# A minibinder against a bacterial CENP-V/GFA domain-containing protein

The starting design is a helical minibinder of 94 residues that sits against the strands and adjoining loops of its target, a bacterial CENP-V/GFA domain-containing protein. All structures and binding changes described here are computed predictions, not measurements.

Target sequence: MYDGSCLCQKVKYTLLSEPGDFGYCHCISCRKASGSAHGANAPVNRQHFVLTAGKEVLREFESSPGMFRAFCSHCGSPIYAWRTEHPEVLGIRLGTLDTPLHKTAREHRFVAEKASWESIEDRLPQYSQASTAK

Starting binder sequence: QSLLERLKEMSEEEAMEELEKEYEEMAEEHEEFDKERWKEAFEEARKKGLSKREVLIIFIQILKNANENKRGVLSMPVEELVKLLLHLKKTYFQ

A model of the two together, with the target as the first chain:
Amino acid sequence: MYDGSCLCQKVKYTLLSEPGDFGYCHCISCRKASGSAHGANAPVNRQHFVLTAGKEVLREFESSPGMFRAFCSHCGSPIYAWRTEHPEVLGIRLGTLDTPLHKTAREHRFVAEKASWESIEDRLPQYSQASTAK
Amino acid sequence: QSLLERLKEMSEEEAMEELEKEYEEMAEEHEEFDKERWKEAFEEARKKGLSKREVLIIFIQILKNANENKRGVLSMPVEELVKLLLHLKKTYFQ
């Protein structure tokens, strides 16, 4: 089991399974949602996410149509995100894990949107992700 | 005031009465609640060192904090539920 918490410790959760494989997302939305150079989010089955404290301060907002982001309303820590297309999957904000996770990121995505102040120094695959936006 | 804080202000007898009352109220509020499954999980957790007070507090806290995953927790297999109860002891009692 994997425990996680927000900065102020009001939100606490337990994951009943190991978070799945993940990459670093450099898209603008992920940078703003994390307040950092990239998002580091791993998939977990929604049924394996157990909120153990902080229901009263855990809030969601729809950042774009069908995309919801949950955070602690007291300290601002991002906790997870999910999409209406795949509501059974939560993207866990790995920075909130307290239990060590021994897997590492597999790739960089959306590097065309990388922060100007960030330098990628690893040898992981880098992908420019083109979306078919309308 | 949190449940744990309120319990500290009570005698042990008063605290146990309140916990049992809250347990029964929450069990009645949830149609997915399988009383026999949870009874089995509680007994197994008790055998593994959880007190009755600890089991009741953990149960109540799970349901008070359950959002969209309430149905998943209420329907999990007994073995998984026992593992969760033992794990959450450190969350609420360390």
């Amino acid at each position: 089991m994997y425990d996680g918490s927000c900065l102020c410790q009001k939100v606490k959760y337990t994951l009943l399974s190991e978070p799945g494989d993940f990459g670093y997302c450099h898209c603008i939305s992920c940078r703003k949602a994390s307040g950092s150079a990239h998002g580091a989010n791993a998939p977990v089955n929604r049924q394996h996410f157990v909120l153990t404290a902080g229901k009263e301060v855990l809030r969601e907002f729809e950042s774009s149509p069908g995309m919801f982001r949950a955070f602690c309303s007291h300290c601002g820590s991002p906790i997870y995100a999910w999409r209406t297309e795949h509501p059974e999957v939560l993207g866990i904000r790995l920075g909130t894990l307290d239990t060590p996770l021994h897997k590492t990121a597999r790739e960089h995505r959306f590097v065309a949107e990388k922060a100007s102040w960030e330098s990628i120094e690893d040898r992981l695959p880098q992908y420019s992700q083109a979306s078919t936006a309308k | 005031q949190s449940l744990l804080e309120r319990l500290k202000e009570m005698s042990e007898e008063e605290a146990m009465e309140e916990l049992e009352k809250e347990y029964e109220e929450m069990a009645e509020e949830h149609e997915e609640f399988d009383k026999e499954r949870w009874k089995e999980a509680f007994e197994e957790a008790r055998k593994k060192g959880l007190s009755k007070r600890e089991v009741l507090i953990i149960f109540i806290q799970i349901l008070k904090n359950a959002n969209e995953n309430k149905r998943g927790v209420l329907s999990m297999p007994v073995e998984e539920l026992v593992k969760l109860l033992l794990h959450l002891k450190k969350t609420y009692f360390q």

On binder helix 4, Asn65 hydrogen-bonds to the backbone of target Thr52, Gly54 and Lys55. In the following loop, Glu68 forms a salt bridge with target Arg46, and Asn69 bonds to the backbone of target Phe49. Binder Val73 and Met76 rest on target Val50 and Leu16, respectively, while helix 6 runs past target Met1, Asp3 and Thr52.

Each trial edits the template, meaning the best design so far, and is compared with it. Edited residues always belong to the binder.

## The loop after helix 4 and its flanking helices

Trial 1 combines Asn69 to Ala, Lys70 to Ser and Lys83 to Leu, and the predicted effect on binding is favorable. Position 69 trades its backbone hydrogen bond for packing against target Phe49 and Tyr80. Ser70 settles against target Phe49, Val50 and Leu51, where lysine has no lasting contact, and position 83 still only grazes target Met1. Smaller side chains may let the loop lie closer to this nonpolar patch, though no edit is isolated. All three enter the template.

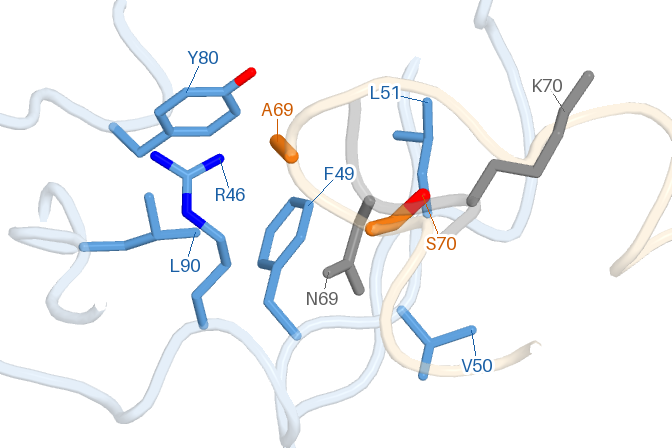
Asn69 to Ala and Lys70 to Ser near target Phe49, Val50, Leu51 and Tyr80, with the old binder laid onto the new pose, old side chains gray, new ones orange and target residues blue. Here and below, any dashes link polar atoms that lie close in one sampled model; only those that persist from model to model count as bonds in the text.

Trial 2 alters the binder by Ala69 to Gln and Tyr92 to Phe. Its predicted grip stays about as it was. Gln69 leaves target Phe49 and lies against Arg46, Tyr80, Trp82 and Leu90, while Phe92 lacks the hydroxyl for a bond to the target Thr52 backbone. The edits may be neutral or may offset each other, and neither is kept.

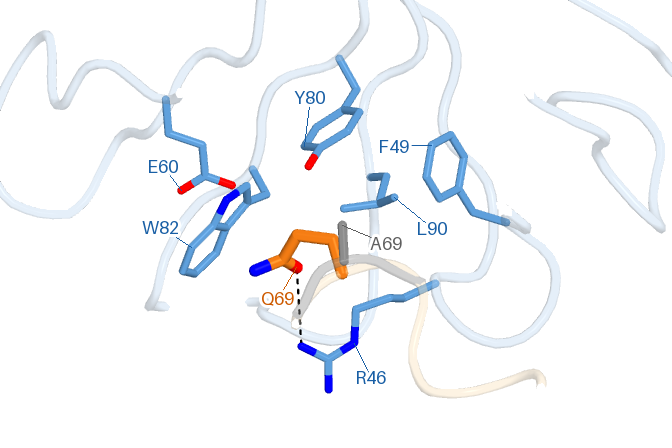
Ala69 to Gln among target Arg46, Phe49, Tyr80, Trp82 and Leu90.

Once Asn65 to Asp, Leu83 to Val and Leu88 to Phe are made in trial 3, the binder is expected to grip far more loosely than the template. No reliable bound arrangement emerges, so the new contacts are unknown. Aspartate cannot donate hydrogen bonds to the target backbone as asparagine can, and phenylalanine may crowd target Thr52, but the blame cannot be assigned.

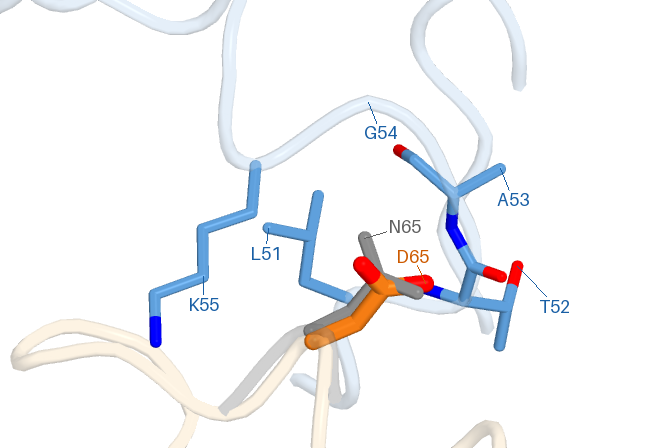
Asn65 to Asp beside the target stretch from Leu51 to Lys55.

## Helix 6 at the target's N-terminus

With Leu83 to Ala in the sequence in trial 4, predicted affinity is essentially unchanged. Both side chains only brush target Met1, which suggests that leucine's extra bulk contributes little. The template keeps Leu83.

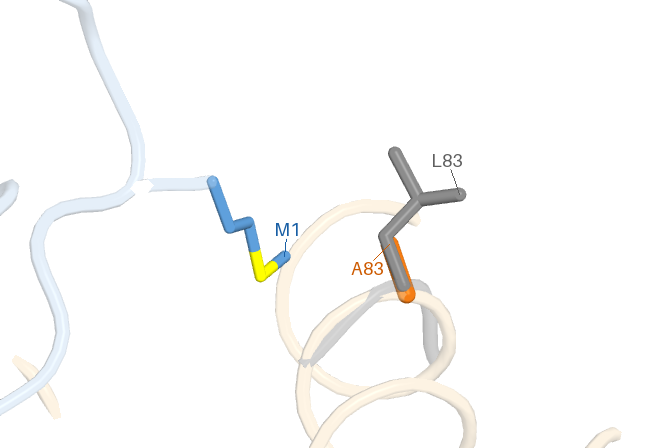
Leu83 to Ala near target Met1.

In trial 5, the modelled interface after Leu83 to Arg and Thr91 to Lys is far more stable. Arg83 lies against target Met1, and Lys91 packs and forms a salt bridge with target Asp3, which threonine hardly reaches. Long, positive side chains seem to suit this site, although the gain cannot be divided between them. It comes despite the loss of binder Tyr92's bond to the target Thr52 backbone. Both edits are carried forward.

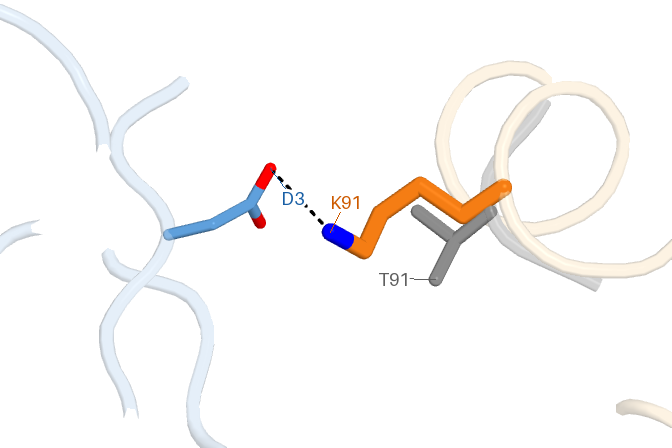
Thr91 to Lys near target Asp3.

## Across the target's strands

For Gln61 to Tyr, Ser70 to Leu and Leu84 to Met in trial 6, the computed effect on binding is strongly unfavorable. In the template, Gln61 bonds to the target Thr52 backbone, Ser70 sits against target Phe49 to Leu51, and Leu84 contacts target Met1, Thr14 and Val50. The variant cannot be placed with confidence, so crowding by larger side chains is only a possible explanation.

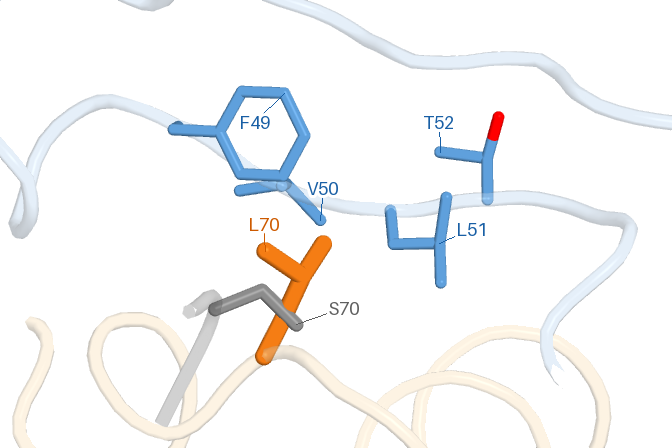
Ser70 to Leu beside target Phe49, Val50, Leu51 and Thr52, with the variant laid onto the template's pose.

Trial 7 changes the binder by Arg83 to Glu alone, and its predicted hold loosens greatly. Packing against target Met1 dwindles to a graze. Leucine and alanine also make little contact there, but glutamate adds a negative charge, which may be unwelcome on a helix facing target Asp3. Arg83 stays.

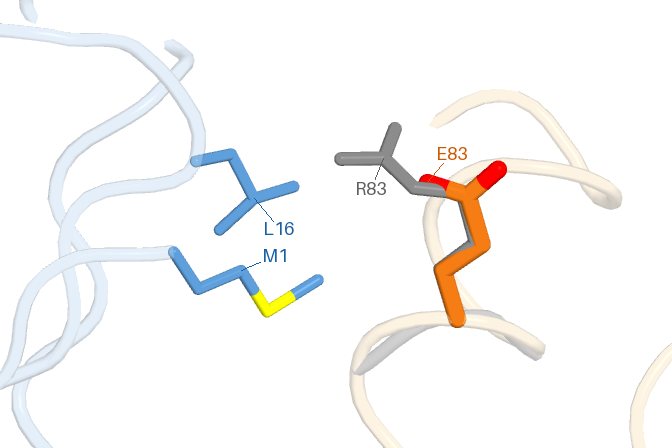
Arg83 to Glu near target Met1 and Leu16.

Once trial 8 makes Asn65 to Trp, Arg83 to Leu and Tyr92 to Ser, the binder is predicted to hold the target far more loosely than the template does. Its placement is too uncertain to read contacts from. Tryptophan probably cannot fit where Asn65 bonds to the backbone of target Gly54 and Lys55, and removing Arg83 and Tyr92 may add to the cost.

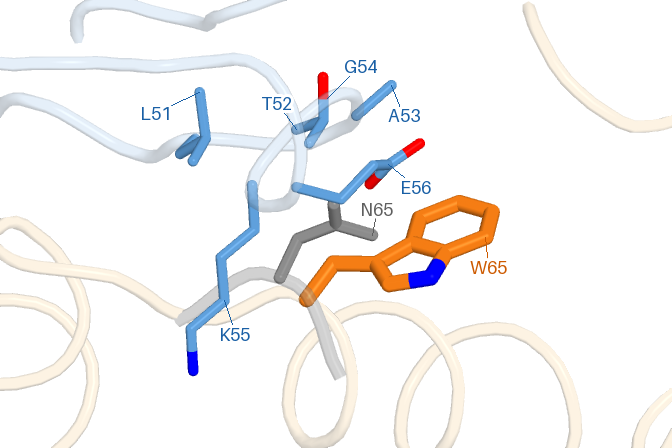
Asn65 to Trp beside the target stretch from Leu51 to Glu56.

With Leu88 to Tyr in place in trial 9, computed affinity is much lower. Tyr88 still packs against target Thr52 and adds a hydrogen bond to target Thr14, but binder Leu84 loses its own contact with Thr14. The larger ring may disturb the seating of helix 6 by more than the new bond repays.

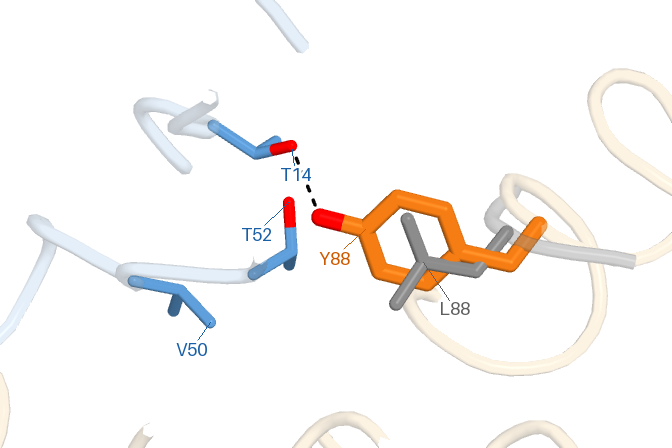
Leu88 to Tyr among target Thr14, Val50 and Thr52.

## The aromatic patch and the end of helix 6

In trial 10, the interface after Ala69 to Ile, Glu80 to Lys and Lys91 to Asp is predicted to be far less stable. Ile69 extends its packing to target Trp82 and Leu90, and position 80 exchanges contact with target Leu16 for a hydrogen bond to His48. Asp91 replaces the salt bridge with a negative charge close to target Asp3. That repulsion is a likely cause, though it is not tested alone.

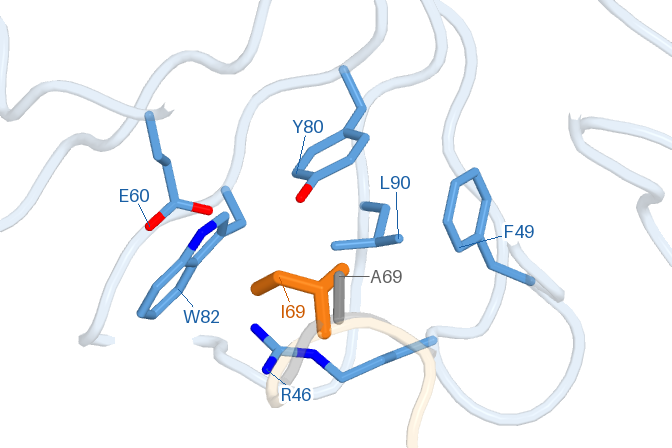
Ala69 to Ile among target Phe49, Tyr80, Trp82 and Leu90.

Trial 11 brings Ile60 to Gly, Ala69 to Asn and Ser70 to Ala, with a very unfavorable predicted effect on binding. Asn69 bonds to target Arg46 and Glu60 but gives up packing against Phe49 and Tyr80. Ala70 keeps target Phe49 and loses Val50 and Leu51. Binder position 60 has no lasting target contact either way, although glycine could weaken helix 4. Any of these changes may contribute.

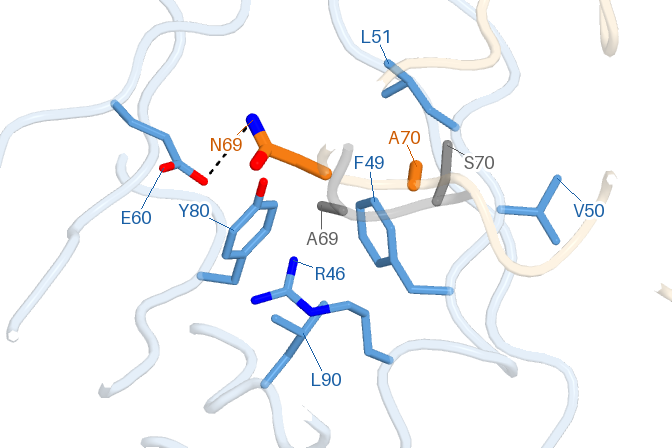
Ala69 to Asn and Ser70 to Ala near target Arg46, Phe49, Val50, Leu51, Glu60 and Tyr80.

Trial 12 alters the binder by Ala15 to Leu and Ala69 to Ile, leaving its modelled grip much the same. Position 15 stays out of the interface. Ile69 loses target Phe49, keeps Tyr80 and adds Arg46, Trp82 and Leu90. Isoleucine thus appears tolerated, which points to the charge reversals as the trouble in trial 10. The template is unchanged.

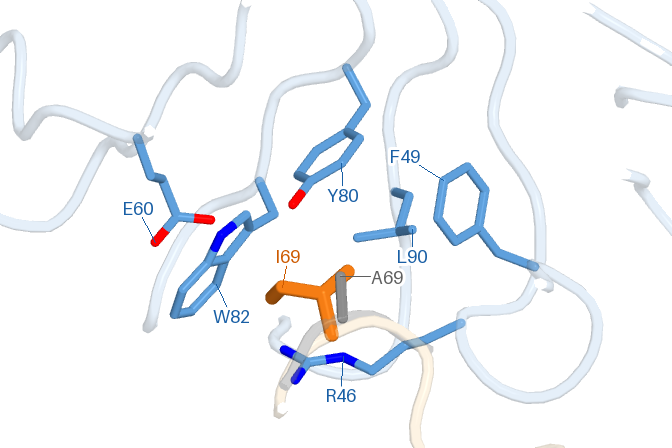
Ala69 to Ile near target Arg46, Tyr80, Trp82 and Leu90.

Once Glu68 to Gln, Ser70 to Leu and Tyr92 to His are made in trial 13, the expected grip is far looser than the template's. Positions 68 and 92 lose their faint contacts with target Arg46 and Thr52. Leu70 reaches target Tyr80 but leaves Val50, and binder Ala69 comes away from target Phe49 and Tyr80. Leucine may be pushing its neighbor off the patch, though the other edits could share the blame.

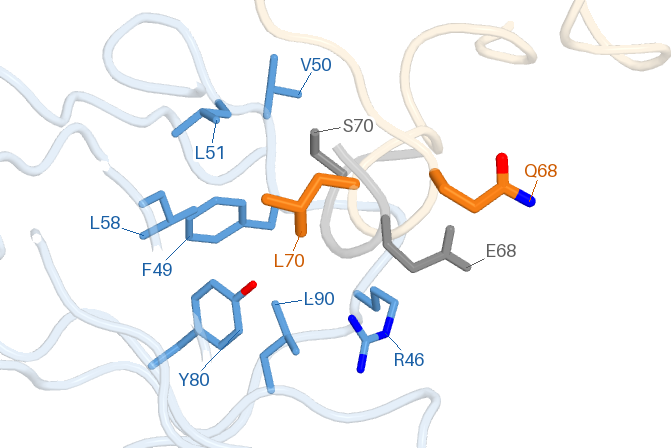
Ser70 to Leu and Glu68 to Gln near target Arg46, Phe49, Val50, Leu51 and Tyr80.

With Tyr92 to Phe alone in the sequence in trial 14, predicted affinity is lower. Tyr92 only skims target Thr52 in this template, and Phe92 makes no stable contact. Binder Asn67 also loses its packing against target Lys55. These small shifts do not clearly explain the result.

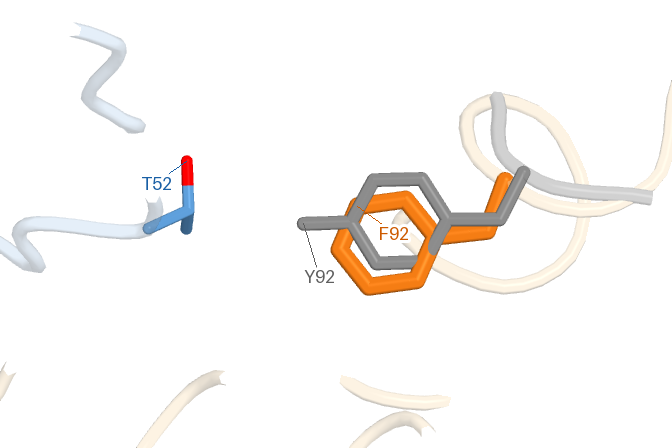
Tyr92 to Phe near target Thr52.

In trial 15, the computed interface after Ala66 to Trp and Tyr92 to Thr is less stable. Position 66 keeps its backbone hydrogen bond to target Lys55, and the new ring adds no contact. Thr92 falls away from target Thr52. In the binder loop, Asn67 trades target Lys55 for a bond to Tyr80, Ser70 loses target Leu51, and Arg71 nears the like charge of target Arg46. Either this rearrangement or the loss of tyrosine could be responsible.

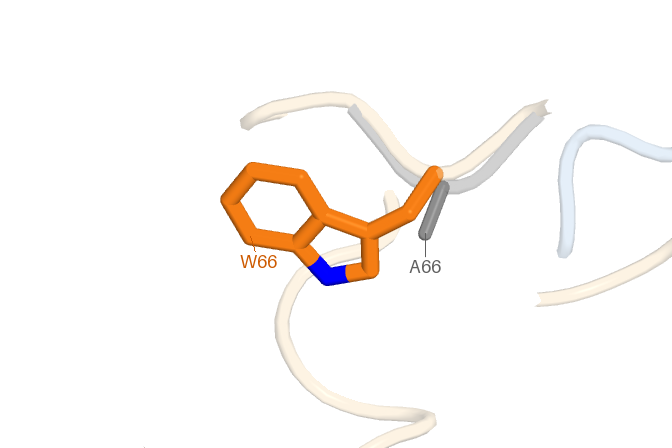
Ala66 to Trp, with no target residue close enough to be drawn.

For Ala69 to His in trial 16, the predicted effect on binding is strongly unfavorable. Histidine hydrogen-bonds to target Arg46 and Glu60 and touches Trp82, but packing against Phe49 and Tyr80 disappears, and binder Ser70 loses target Val50. As with Asn69, polar bonds seem a poor exchange for contact with Tyr80, which alanine, glutamine and isoleucine all retain.

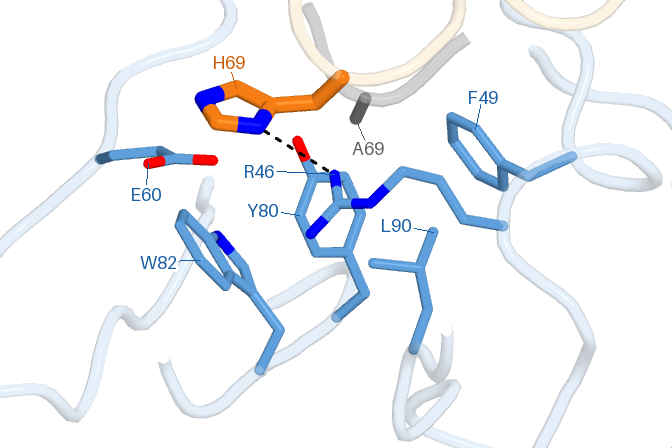
Ala69 to His among target Arg46, Phe49, Glu60, Tyr80 and Trp82.

Trial 17 changes the binder by Ser70 to Asn, Leu85 to Ala and Lys91 to Leu. Its predicted grip is greatly loosened. Asn70 touches the same target residues as serine, and position 85 stays off the target. Leu91 cannot form the salt bridge to target Asp3, and binder Gln61 loses its bond to the target Thr52 backbone. These losses offer a plausible explanation, but no edit is isolated.

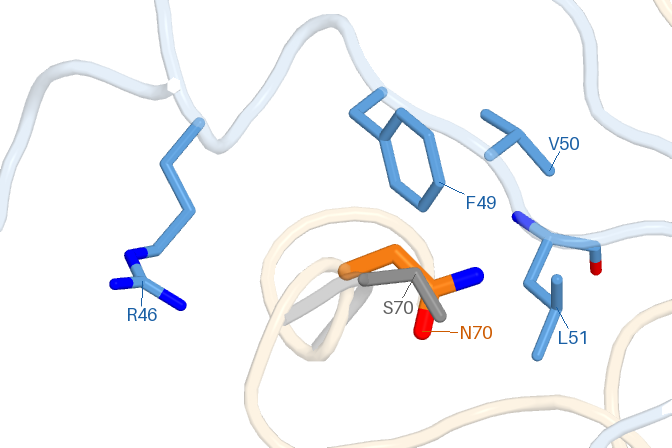
Ser70 to Asn beside target Arg46, Phe49, Val50 and Leu51.

## Helix 4 and the adjoining loop

Once Leu56 to Ala is made in trial 18, the binder is predicted to grip more tightly than the template. Neither residue has a lasting contact with the target, so the contacts do not explain the gain. An indirect effect on how helix 4 packs within the binder is possible. Ala56 joins the template.

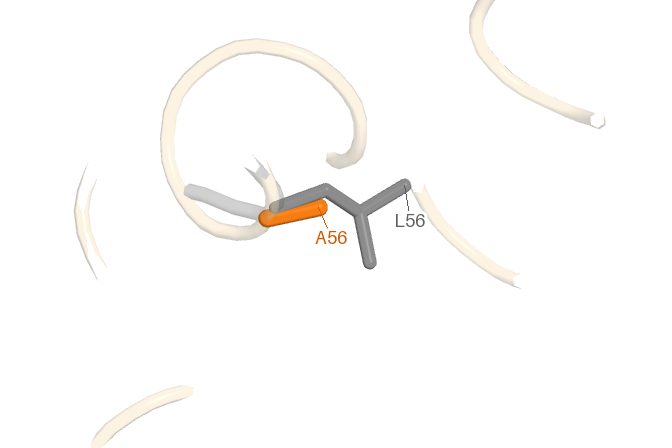
Leu56 to Ala, with no target residue near enough to be shown.

With Asn67 to Gly in the sequence in trial 19, expected affinity is about the same. Position 67 gives up packing against target Leu51 and only grazes Lys55. Binder Asn65 gains contact with target Leu51 and Ser70 bonds to its backbone, while Ala69 and Ser70 both lose target Phe49. Gains and losses appear to balance, and Asn67 is retained.

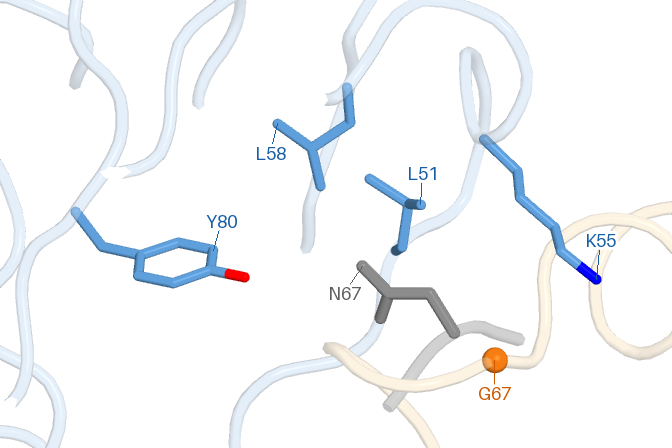
Asn67 to Gly near target Leu51, Lys55, Leu58 and Tyr80.

## The whole interface

The highest-ranked design is the variant from trial 18, which has a confidently modelled interface and is predicted to bind far better than the start. Relative to the start, it carries Leu56 to Ala, Asn69 to Ala, Lys70 to Ser, Lys83 to Arg and Thr91 to Lys.

Final binder sequence: QSLLERLKEMSEEEAMEELEKEYEEMAEEHEEFDKERWKEAFEEARKKGLSKREVAIIFIQILKNANEASRGVLSMPVEELVRLLLHLKKKYFQ

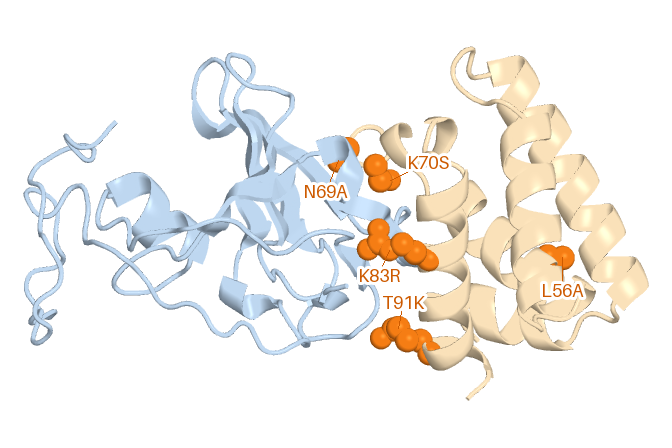
The final complex, with the target pale blue, the binder pale orange and the side chains that differ from the start as orange spheres.

Along the target backbone from Thr52 to Lys55, the predictions favor hydrogen-bonding amides at binder positions 61 and 65, although both are changed only alongside other edits. Over target Phe49, Val50, Leu51 and Tyr80, they favor a compact binder loop with Ala69 and Ser70. Position 69 appears to tolerate larger side chains that keep contact with target Tyr80, whereas every variant replacing Ser70, always with other edits, fares much worse.

On helix 6, the predictions favor long, positive side chains, with Arg83 against target Met1 and Lys91 paired with target Asp3. Between them, binder His87 bonds to Asp3, and Leu84 and Leu88 supply nonpolar packing against the strands. Alanine is preferred to leucine at binder position 56 and tyrosine to phenylalanine at 92, for reasons the contacts leave open.

The predictions argue against acidic residues at binder positions 83 and 91, aromatic rings at 65 and 88, bulk at 70, and polar bonds at 69 that come at the cost of packing against the target's aromatic patch.